# Side-chain swaps in a minibinder against a bacterial SRPBCC domain-containing protein

The surface this binder covers is made mostly of loops, bordered by strand and helix. It offers acidic side chains, exposed backbone and a patch where a histidine sits beside a proline. It belongs to a bacterial SRPBCC domain-containing protein, and the sequence shown may be just one domain.

Target: MTKIRHRIGILGKPEKLFWALTEAEGLSGWWSTTASGMCAKGEKLQLGFGGVVTLKFIVESVHPTSSITIVCPDGPGSWRNSKLHFELMEDDNQTFLTLTHSSPIASEDDFLYFNTKWPVYLLSLRDLVEKGKGRPSPYDIPIFPGDNVTSNTE

Starting binder, a helical design of 89 residues: GLEDYSPKDREELRRLLRYLETFAEAREELRRTSDPAERRRLRKEMRWYKRYNAEKSVELARRRLAAGKGVEEIVAFGRRLAAAVAAAQ

Computed backbone of the complex, before any changes:
Amino acid sequence: MTKIRHRIGILGKPEKLFWALTEAEGLSGWWSTTASGMCAKGEKLQLGFGGVVTLKFIVESVHPTSSITIVCPDGPGSWRNSKLHFELMEDDNQTFLTLTHSSPIASEDDFLYFNTKWPVYLLSLRDLVEKGKGRPSPYDIPIFPGDNVTSNTE
Amino acid sequence: GLEDYSPKDREELRRLLRYLETFAEAREELRRTSDPAERRRLRKEMRWYKRYNAEKSVELARRRLAAGKGVEEIVAFGRRLAAAVAAAQ
């Protein structure tokens, strides 16, 4: 089981961050292209990326303004049987978010990709929460030439 | 009935009803829990759901009024939500 962990500090109280992590409009404001479902134990969240990839999560637990855990039992590649844990901790005038992405199947290349890409999306999340606009897929900042770019390479 | 709601309003109503159930589940867990720290956590979560449910109920009711829906329908909806909230508390 490979674990990827990141922490970011975001100005404000945890409530808007929690909204961004749990509601479809929030999730598609920083991460996915599209989102549907609801964030309650046993319910499903479905996230679409560029019309090409769909991730289907089952909500394992939700503790309002404190944590969310979602699992991806049937995801593509290294997403299959993966788990995302988001933990929020208010500290003074900011909220720290700790992301843990656990995957049982992670090639070195997949680990490197996820480990670098998560900071890109976490900064998108910060922008959504602090400034009202993030950069969800496919507008996320690419981490190498051709990342997230639809191209006709023929 | 629910058929008169827009797809967006139906989704929001479904979420609200599910969160009312979640509040009730937390209340039941609180009844079974003796650890003071766990009880404090559960009560904090219940307050969040109570506030969320109240705010969303008002928001949905206001949207129904703006769409010209009858007062009787809104009162019946409000009574169902109030009963669910009371049963959960």
């Amino acid at each position: 089981m490979t674990k990827i962990r990141h922490r970011i500090g975001i100005l404000g109280k945890p409530e808007k961050l929690f909204w961004a992590l749990t509601e479809a409009e929030g999730l598609s404001g920083w991460w996915s292209t599209t989102a549907s479902g609801m964030c309650a134990k046993g319910e499903k969240l479905q996230l679409g990326f560029g019309g090409v990839v769909t991730l289907k999560f089952i909500v394992e637990s939700v503790h309002p303004t404190s944590s969310i855990t979602i699992v991806c039992p049937d995801g593509p590649g290294s997403w299959r049987n993966s788990k995302l844990h988001f933990e929020l901790m208010e500290d003074d005038n900011q909220t720290f978010l700790t992301l843990t992405h656990s995957s049982p199947i992670a090639s070195e290349d997949d680990f490197l990709y996820f480990n670098t890409k998560w900071p890109v999306y976490l900064l998108s999340l910060r922008d959504l929460v602090e400034k009202g606009k993030g950069r969800p897929s496919p507008y996320d900042i690419p981490i190498f030439p051709g990342d997230n770019v639809t191209s006709n390479t023929e | 009935g629910l058929e008169d709601y827009s797809p967006k309003d139906r989704e929001e109503l479904r979420r609200l009803l599910r969160y009312l159930e979640t509040f009730a589940e937390a209340r039941e867990e609180l009844r079974r829990t003796s650890d003071p720290a766990e009880r404090r956590r559960l009560r904090k979560e219940m307050r969040w759901y109570k506030r969320y449910n109240a705010e969303k109920s008002v928001e949905l009711a206001r949207r129904r009024l703006a769409a010209g829906k009858g007062v009787e329908e809104i009162v019946a909806f409000g009574r169902r939500l109030a009963a669910a909230v009371a049963a959960a508390q």

Every structure and binding effect described here is a computational prediction, not a measurement.

From the binder's first helix, R18 reaches target M38, A40, K41 and E43. From its second, E45, W48 and Y49 gather around target P64, while Y52 hydrogen-bonds to target E23. Each round makes swaps in the parent sequence, meaning the best design so far, and is judged against it. Swaps always name binder residues.

## Round 1: K44Y/E45Q

The predicted change in binding for K44Y/E45Q is a large decrease. In the parent's second helix, K44 grazes target T65 and S66, while E45 hydrogen-bonds to target H63 and rests against H63 and P64. Glutamine keeps glutamate's shape without its charge, which may matter beside histidine. The variant cannot be placed reliably, however, so its contacts are unknown.

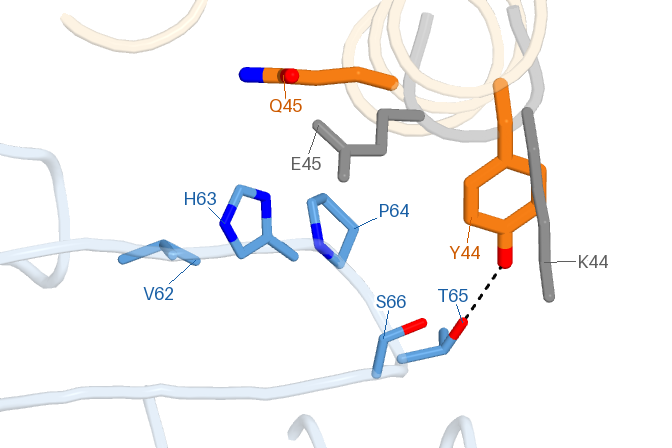
E45Q and K44Y near target H63, P64, T65 and S66, with old side chains gray, new ones orange and target residues blue. Only one of the repeated predictions is pictured each time, with dashes for its possible hydrogen bonds; only those that persist from model to model count as bonds in the text.

## Round 2: R15F/R18Q/E45M

Modeling suggests that, upon R15F/R18Q/E45M, the binder loses much of its affinity. Parent R15 only brushes the target, but R18 forms a salt bridge with target E43 and a hydrogen bond to the backbone of target K41. Glutamine cannot make that bridge, and methionine lacks E45's carboxylate. Either loss could contribute, though no dependable complex emerges to inspect.

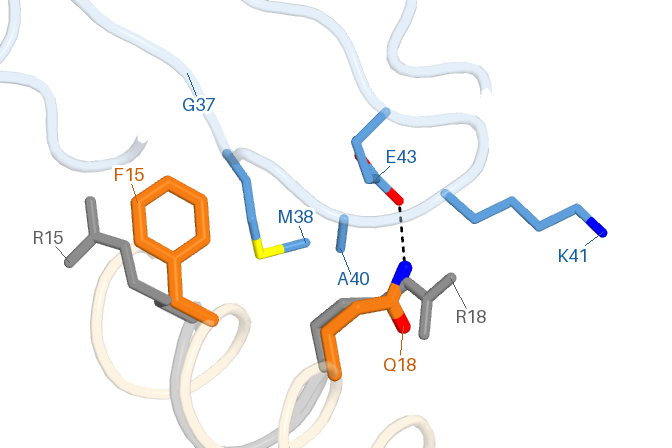
R18Q and R15F near target G37, M38, A40, K41 and E43.

## Round 3: R18K/E45H/Y49T

When R18K/E45H/Y49T is introduced into the parent sequence, predicted binding declines sharply. Lysine retains R18's charge but lacks its flat, hydrogen-bond-rich guanidinium group. The other swaps remove the acid facing target H63 and a ring lying against target P64. The new binding arrangement is uncertain, and the effects cannot be separated.

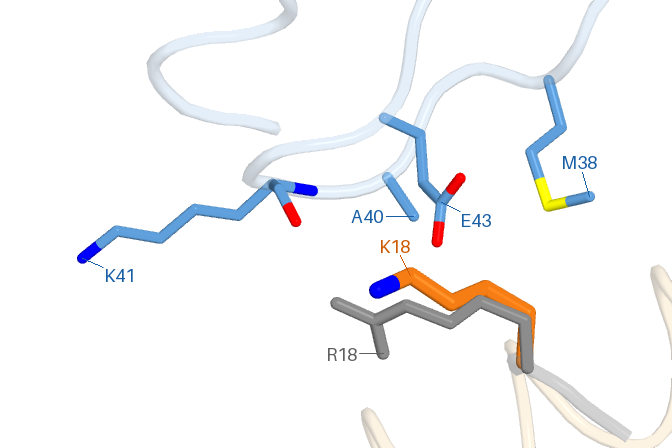
R18K, overlaid on the earlier design's pose, near target M38, A40, K41 and E43.

## Round 4: K44Y/E45Y

For K44Y/E45Y, the computed effect on binding is a large decrease. Bulky rings replace flexible, charged side chains beside the target stretch from H63 to S66. Crowding or loss of the acid could be responsible, but the variant has no trustworthy placement. The starting design remains the parent sequence.

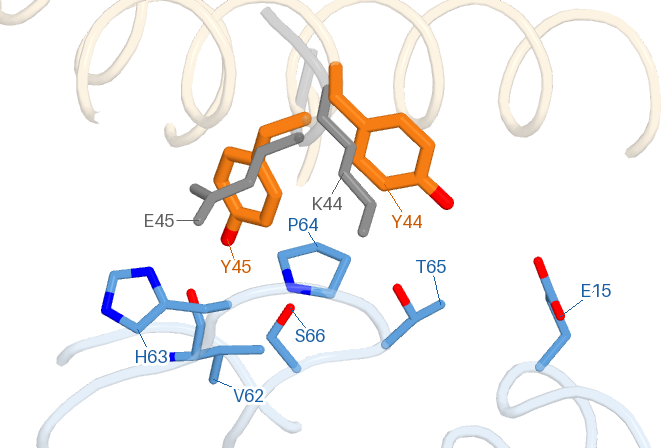
E45Y and K44Y, overlaid on the earlier design's pose, near target E15 and V62 through S66.

## Round 5: R41Q/E45D/I74V

Modeling suggests that the binder gains affinity with R41Q/E45D/I74V. In the second helix, Q41 settles against target H63, whereas R41 had no lasting contact. D45 preserves the hydrogen bond to H63 and the packing against H63 and P64, and binder K44 gains a hydrogen bond to target S66. Position 74, in the third helix, stays off the interface.

The shorter acid and neutral amide may let the helix sit more snugly, although no swap is tested alone. All three carry forward.

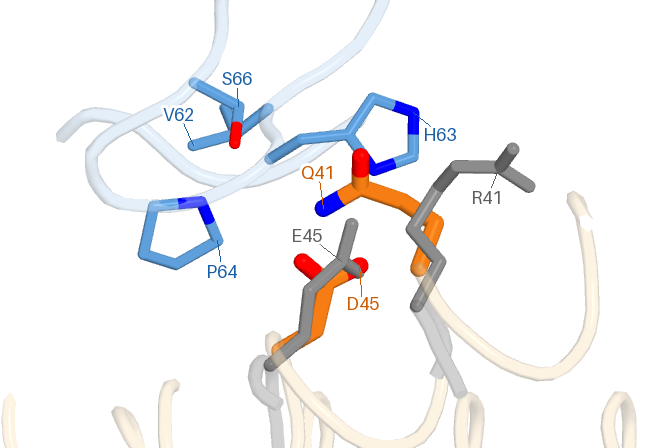
E45D and R41Q near target V62, H63, P64 and S66.

## Round 6: E11R/R14E/K44R

When E11R/R14E/K44R enters the parent sequence, predicted binding holds about steady. Positions 11 and 14, in the first helix, only skim the target before and after their charges reverse. R44 gives up the hydrogen bond to target S66, suggesting that this bond is dispensable. The swaps are not kept.

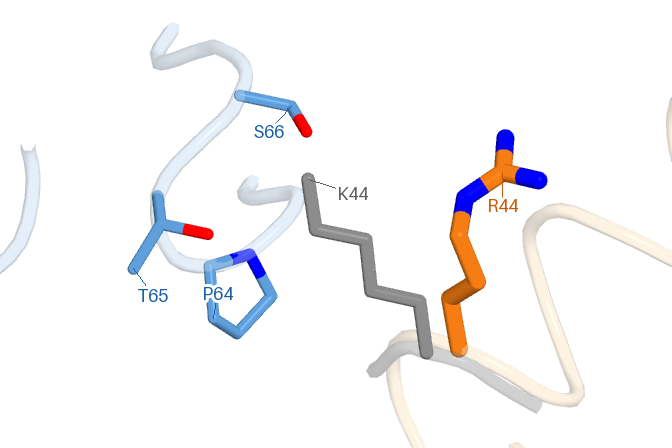
K44R near target P64, T65 and S66.

## Round 7: K8R/Q41R/D45E

The predicted result of K8R/Q41R/D45E is a large drop in binding. In the first helix, R8 maintains K8's salt bridge to target E25. R41 hydrogen-bonds to target H63 where Q41 packed, and E45 makes the same contacts as D45.

Elsewhere, binder R15 loses its packing and salt bridge with target E23, and K44 loses its bond to target S66. Restoring the longer side chains may therefore shift how the whole binder sits, even while their own contacts look satisfactory.

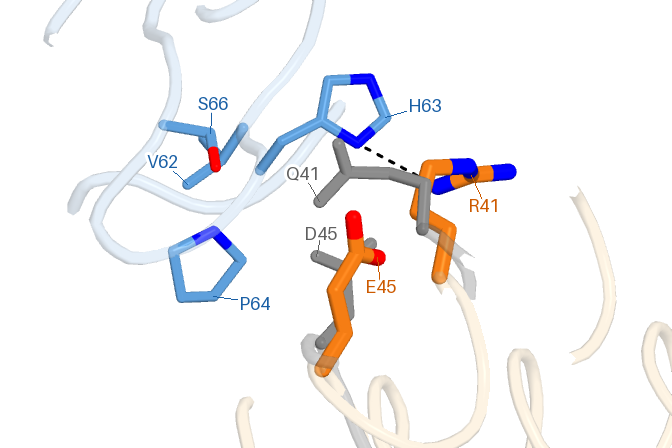
D45E and Q41R near target V62, H63, P64 and S66.

## Round 8: K8H/R14L/Y49R

Modeling suggests that K8H/R14L/Y49R costs the binder much of its affinity. Mostly neutral histidine is a poor substitute in K8's salt bridge to target E25, and arginine replaces an aromatic face well suited to target P64. Parent R14 only grazes target M38. These explanations remain tentative because the variant finds no convincing bound position.

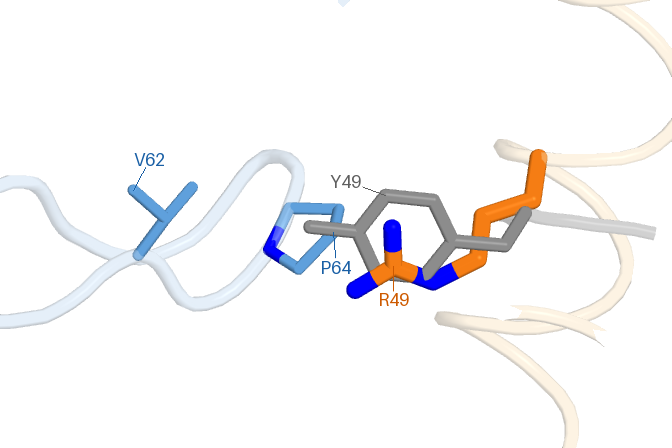
Y49R near target V62 and P64.

## Round 9: Q41R/K44L/Y52F

When Q41R/K44L/Y52F is introduced, predicted binding declines. R41 still lies against target H63, but L44 loses contact with target S66. Lacking tyrosine's hydroxyl, F52 cannot hydrogen-bond to target E23, and binder R15 stops packing there too. A looser hold on E23 is one plausible cause.

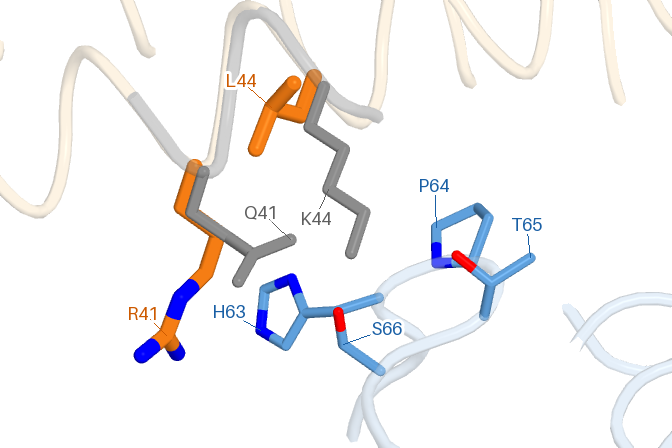
Q41R and K44L near target H63, P64, T65 and S66.

## Round 10: D4G/A24K

The computed change in binding for D4G/A24K is essentially none. Neither position 4, in a loop, nor position 24, in the first helix, engages the target before or after. Binder R18 loses its packing against target E43, apparently at little cost. The parent sequence stays unchanged.

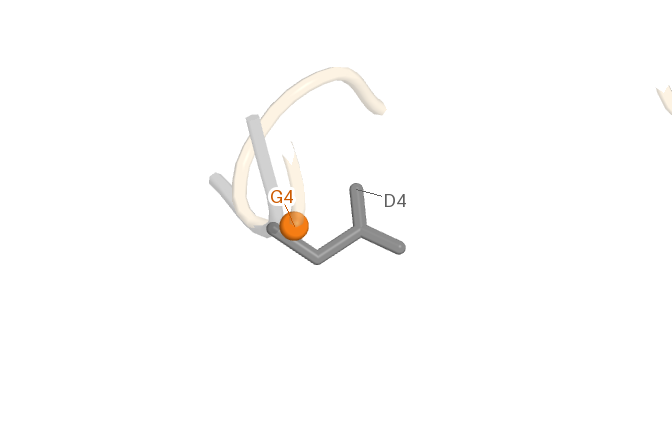
D4G, with no target residue close enough to draw.

## Round 11: E11T/Q41K/D45Y

Modeling suggests a large loss of affinity upon E11T/Q41K/D45Y. Parent E11 is peripheral, but Q41 and D45 both meet target H63. A positive charge and a bulky ring may suit that histidine poorly, though the modeled complex is too uncertain to show new contacts.

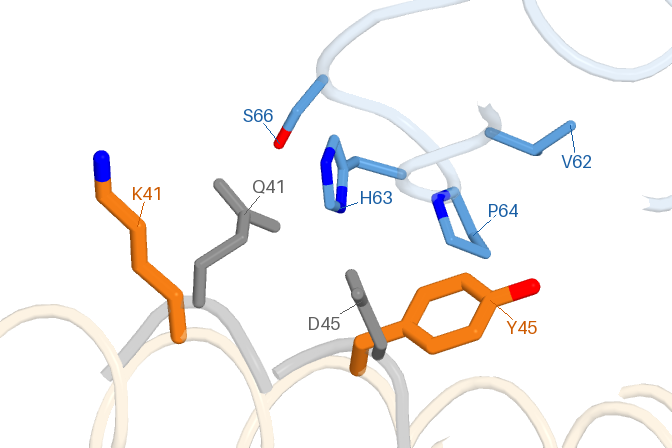
D45Y and Q41K, overlaid on the earlier design's pose, near target V62, H63, P64 and S66.

## Round 12: R10A/L65R

When R10A/L65R is introduced into the parent sequence, predicted binding improves. Neither position 10, in the first helix, nor position 65, in the second, makes a persistent target contact in either design, so contacts do not explain the gain. Alanine favors helices and arginine suits exposed surfaces, making an effect on the binder's own fold conceivable. Both swaps carry forward.

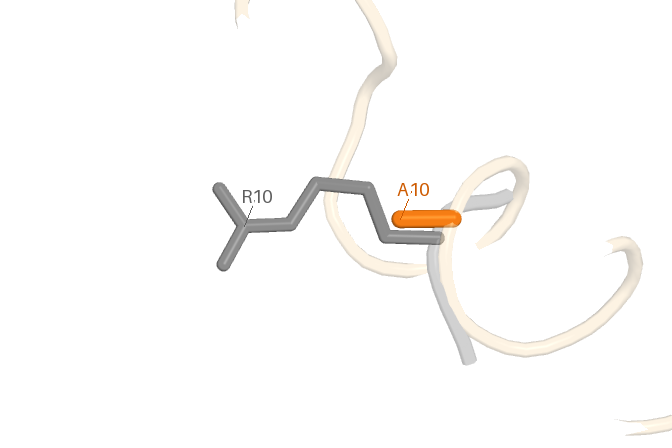
R10A, with no target residue close enough to draw.

## Round 13: R18V/Q41T/Y52N

For R18V/Q41T/Y52N, the predicted change in binding is a steep decrease. V18 still touches target M38 and E43, but its hydrocarbon side chain supplies neither the salt bridge nor the backbone hydrogen bond. T41 stays against target H63, while the shorter N52 no longer reaches target E23. Binder R14 gains a salt bridge to target E43, and R15 engages target G37 and M38, apparently without compensating.

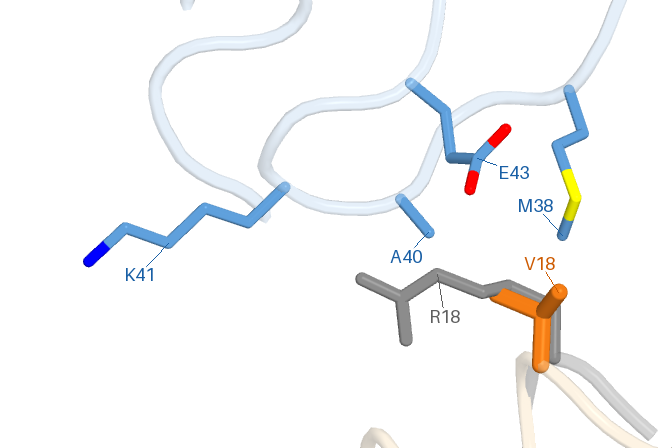
R18V near target M38, A40, K41 and E43.

## Round 14: R18Y/W48F/Y52F

Modeling suggests that the binder has far less affinity after R18Y/W48F/Y52F. Y18 leans on target M38 and E43 without arginine's polar bonds, and F52 loses target E23. F48 keeps tryptophan's partners, target F18 and P64, and adds T65. Binder K44 also hydrogen-bonds to T65, and R15 meets target M38. The lost polar interactions may outweigh these additions, though the smaller ring at 48 could also matter.

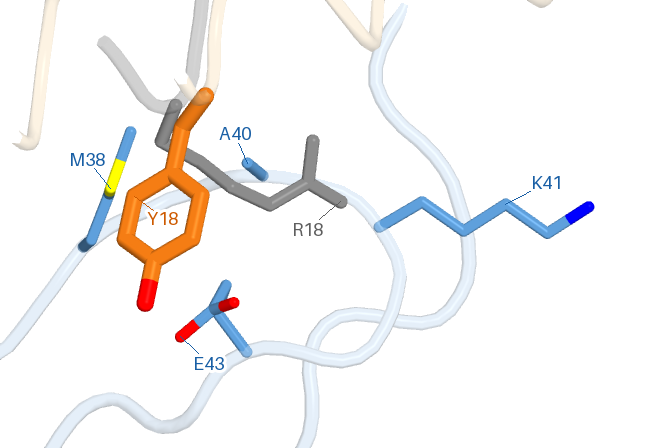
R18Y near target M38, A40, K41 and E43.

## Round 15: E11L/K44A

With E11L/K44A in the parent sequence, predicted binding declines. L11 loses faint contacts with target A24 and G37, and A44 cannot hydrogen-bond to target S66. Round 6 tolerates losing that bond, so it is an incomplete explanation. A long, positive side chain at 44 may help, or leucine may be unfavorable at 11.

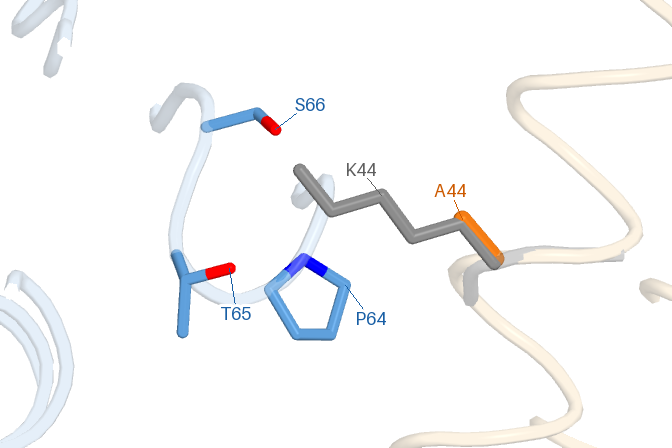
K44A near target P64, T65 and S66.

## Round 16: R18Y/Y19L

The computed effect of R18Y/Y19L is a large decrease in binding. Y18 preserves the packing against target M38, A40 and E43, and even the hydrogen bond to target K41's backbone, but not the salt bridge. Neighboring position 19 makes only glancing contact either way. This points toward R18's charge being important, although Y19L may contribute.

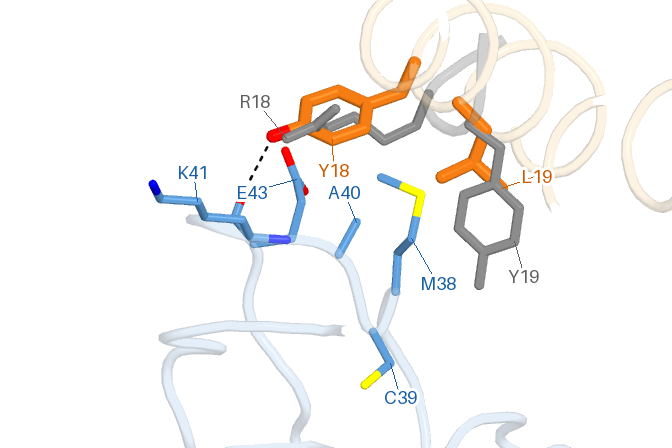
R18Y and Y19L near target M38, C39, A40, K41 and E43.

## What the target wants from a binder

The best design comes from round 12 and carries R10A/R41Q/E45D/L65R/I74V. Its predicted binding is far better than the starting design's, and its interface is modeled with confidence.

Final binder: GLEDYSPKDAEELRRLLRYLETFAEAREELRRTSDPAERRQLRKDMRWYKRYNAEKSVELARRRRAAGKGVEEVVAFGRRLAAAVAAAQ

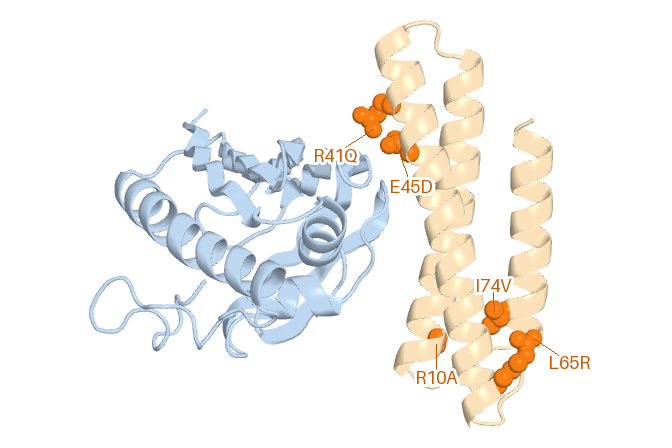
The whole final complex, with the target pale blue, the binder pale orange and side chains that differ from the start as orange spheres.

Because swaps come in groups, preferences at single positions are inferences. On the binder's first helix, the predictions favor arginine at 18, combining packing, backbone hydrogen bonding and a salt bridge to target E43. Binder R15 adds a salt bridge to target E23.

On the second helix, they favor a short acid at 45 together with glutamine at 41, both facing target H63. Aromatic W48 and Y49 cover target P64, Y52 offers its hydroxyl to target E23, and lysine or arginine appears suitable at 44.

The predictions argue against replacing R18, removing the acid at 45, or losing the ring at 49 or the hydroxyl at 52. Every variant with one of those changes fares worse, even when it gains contacts elsewhere.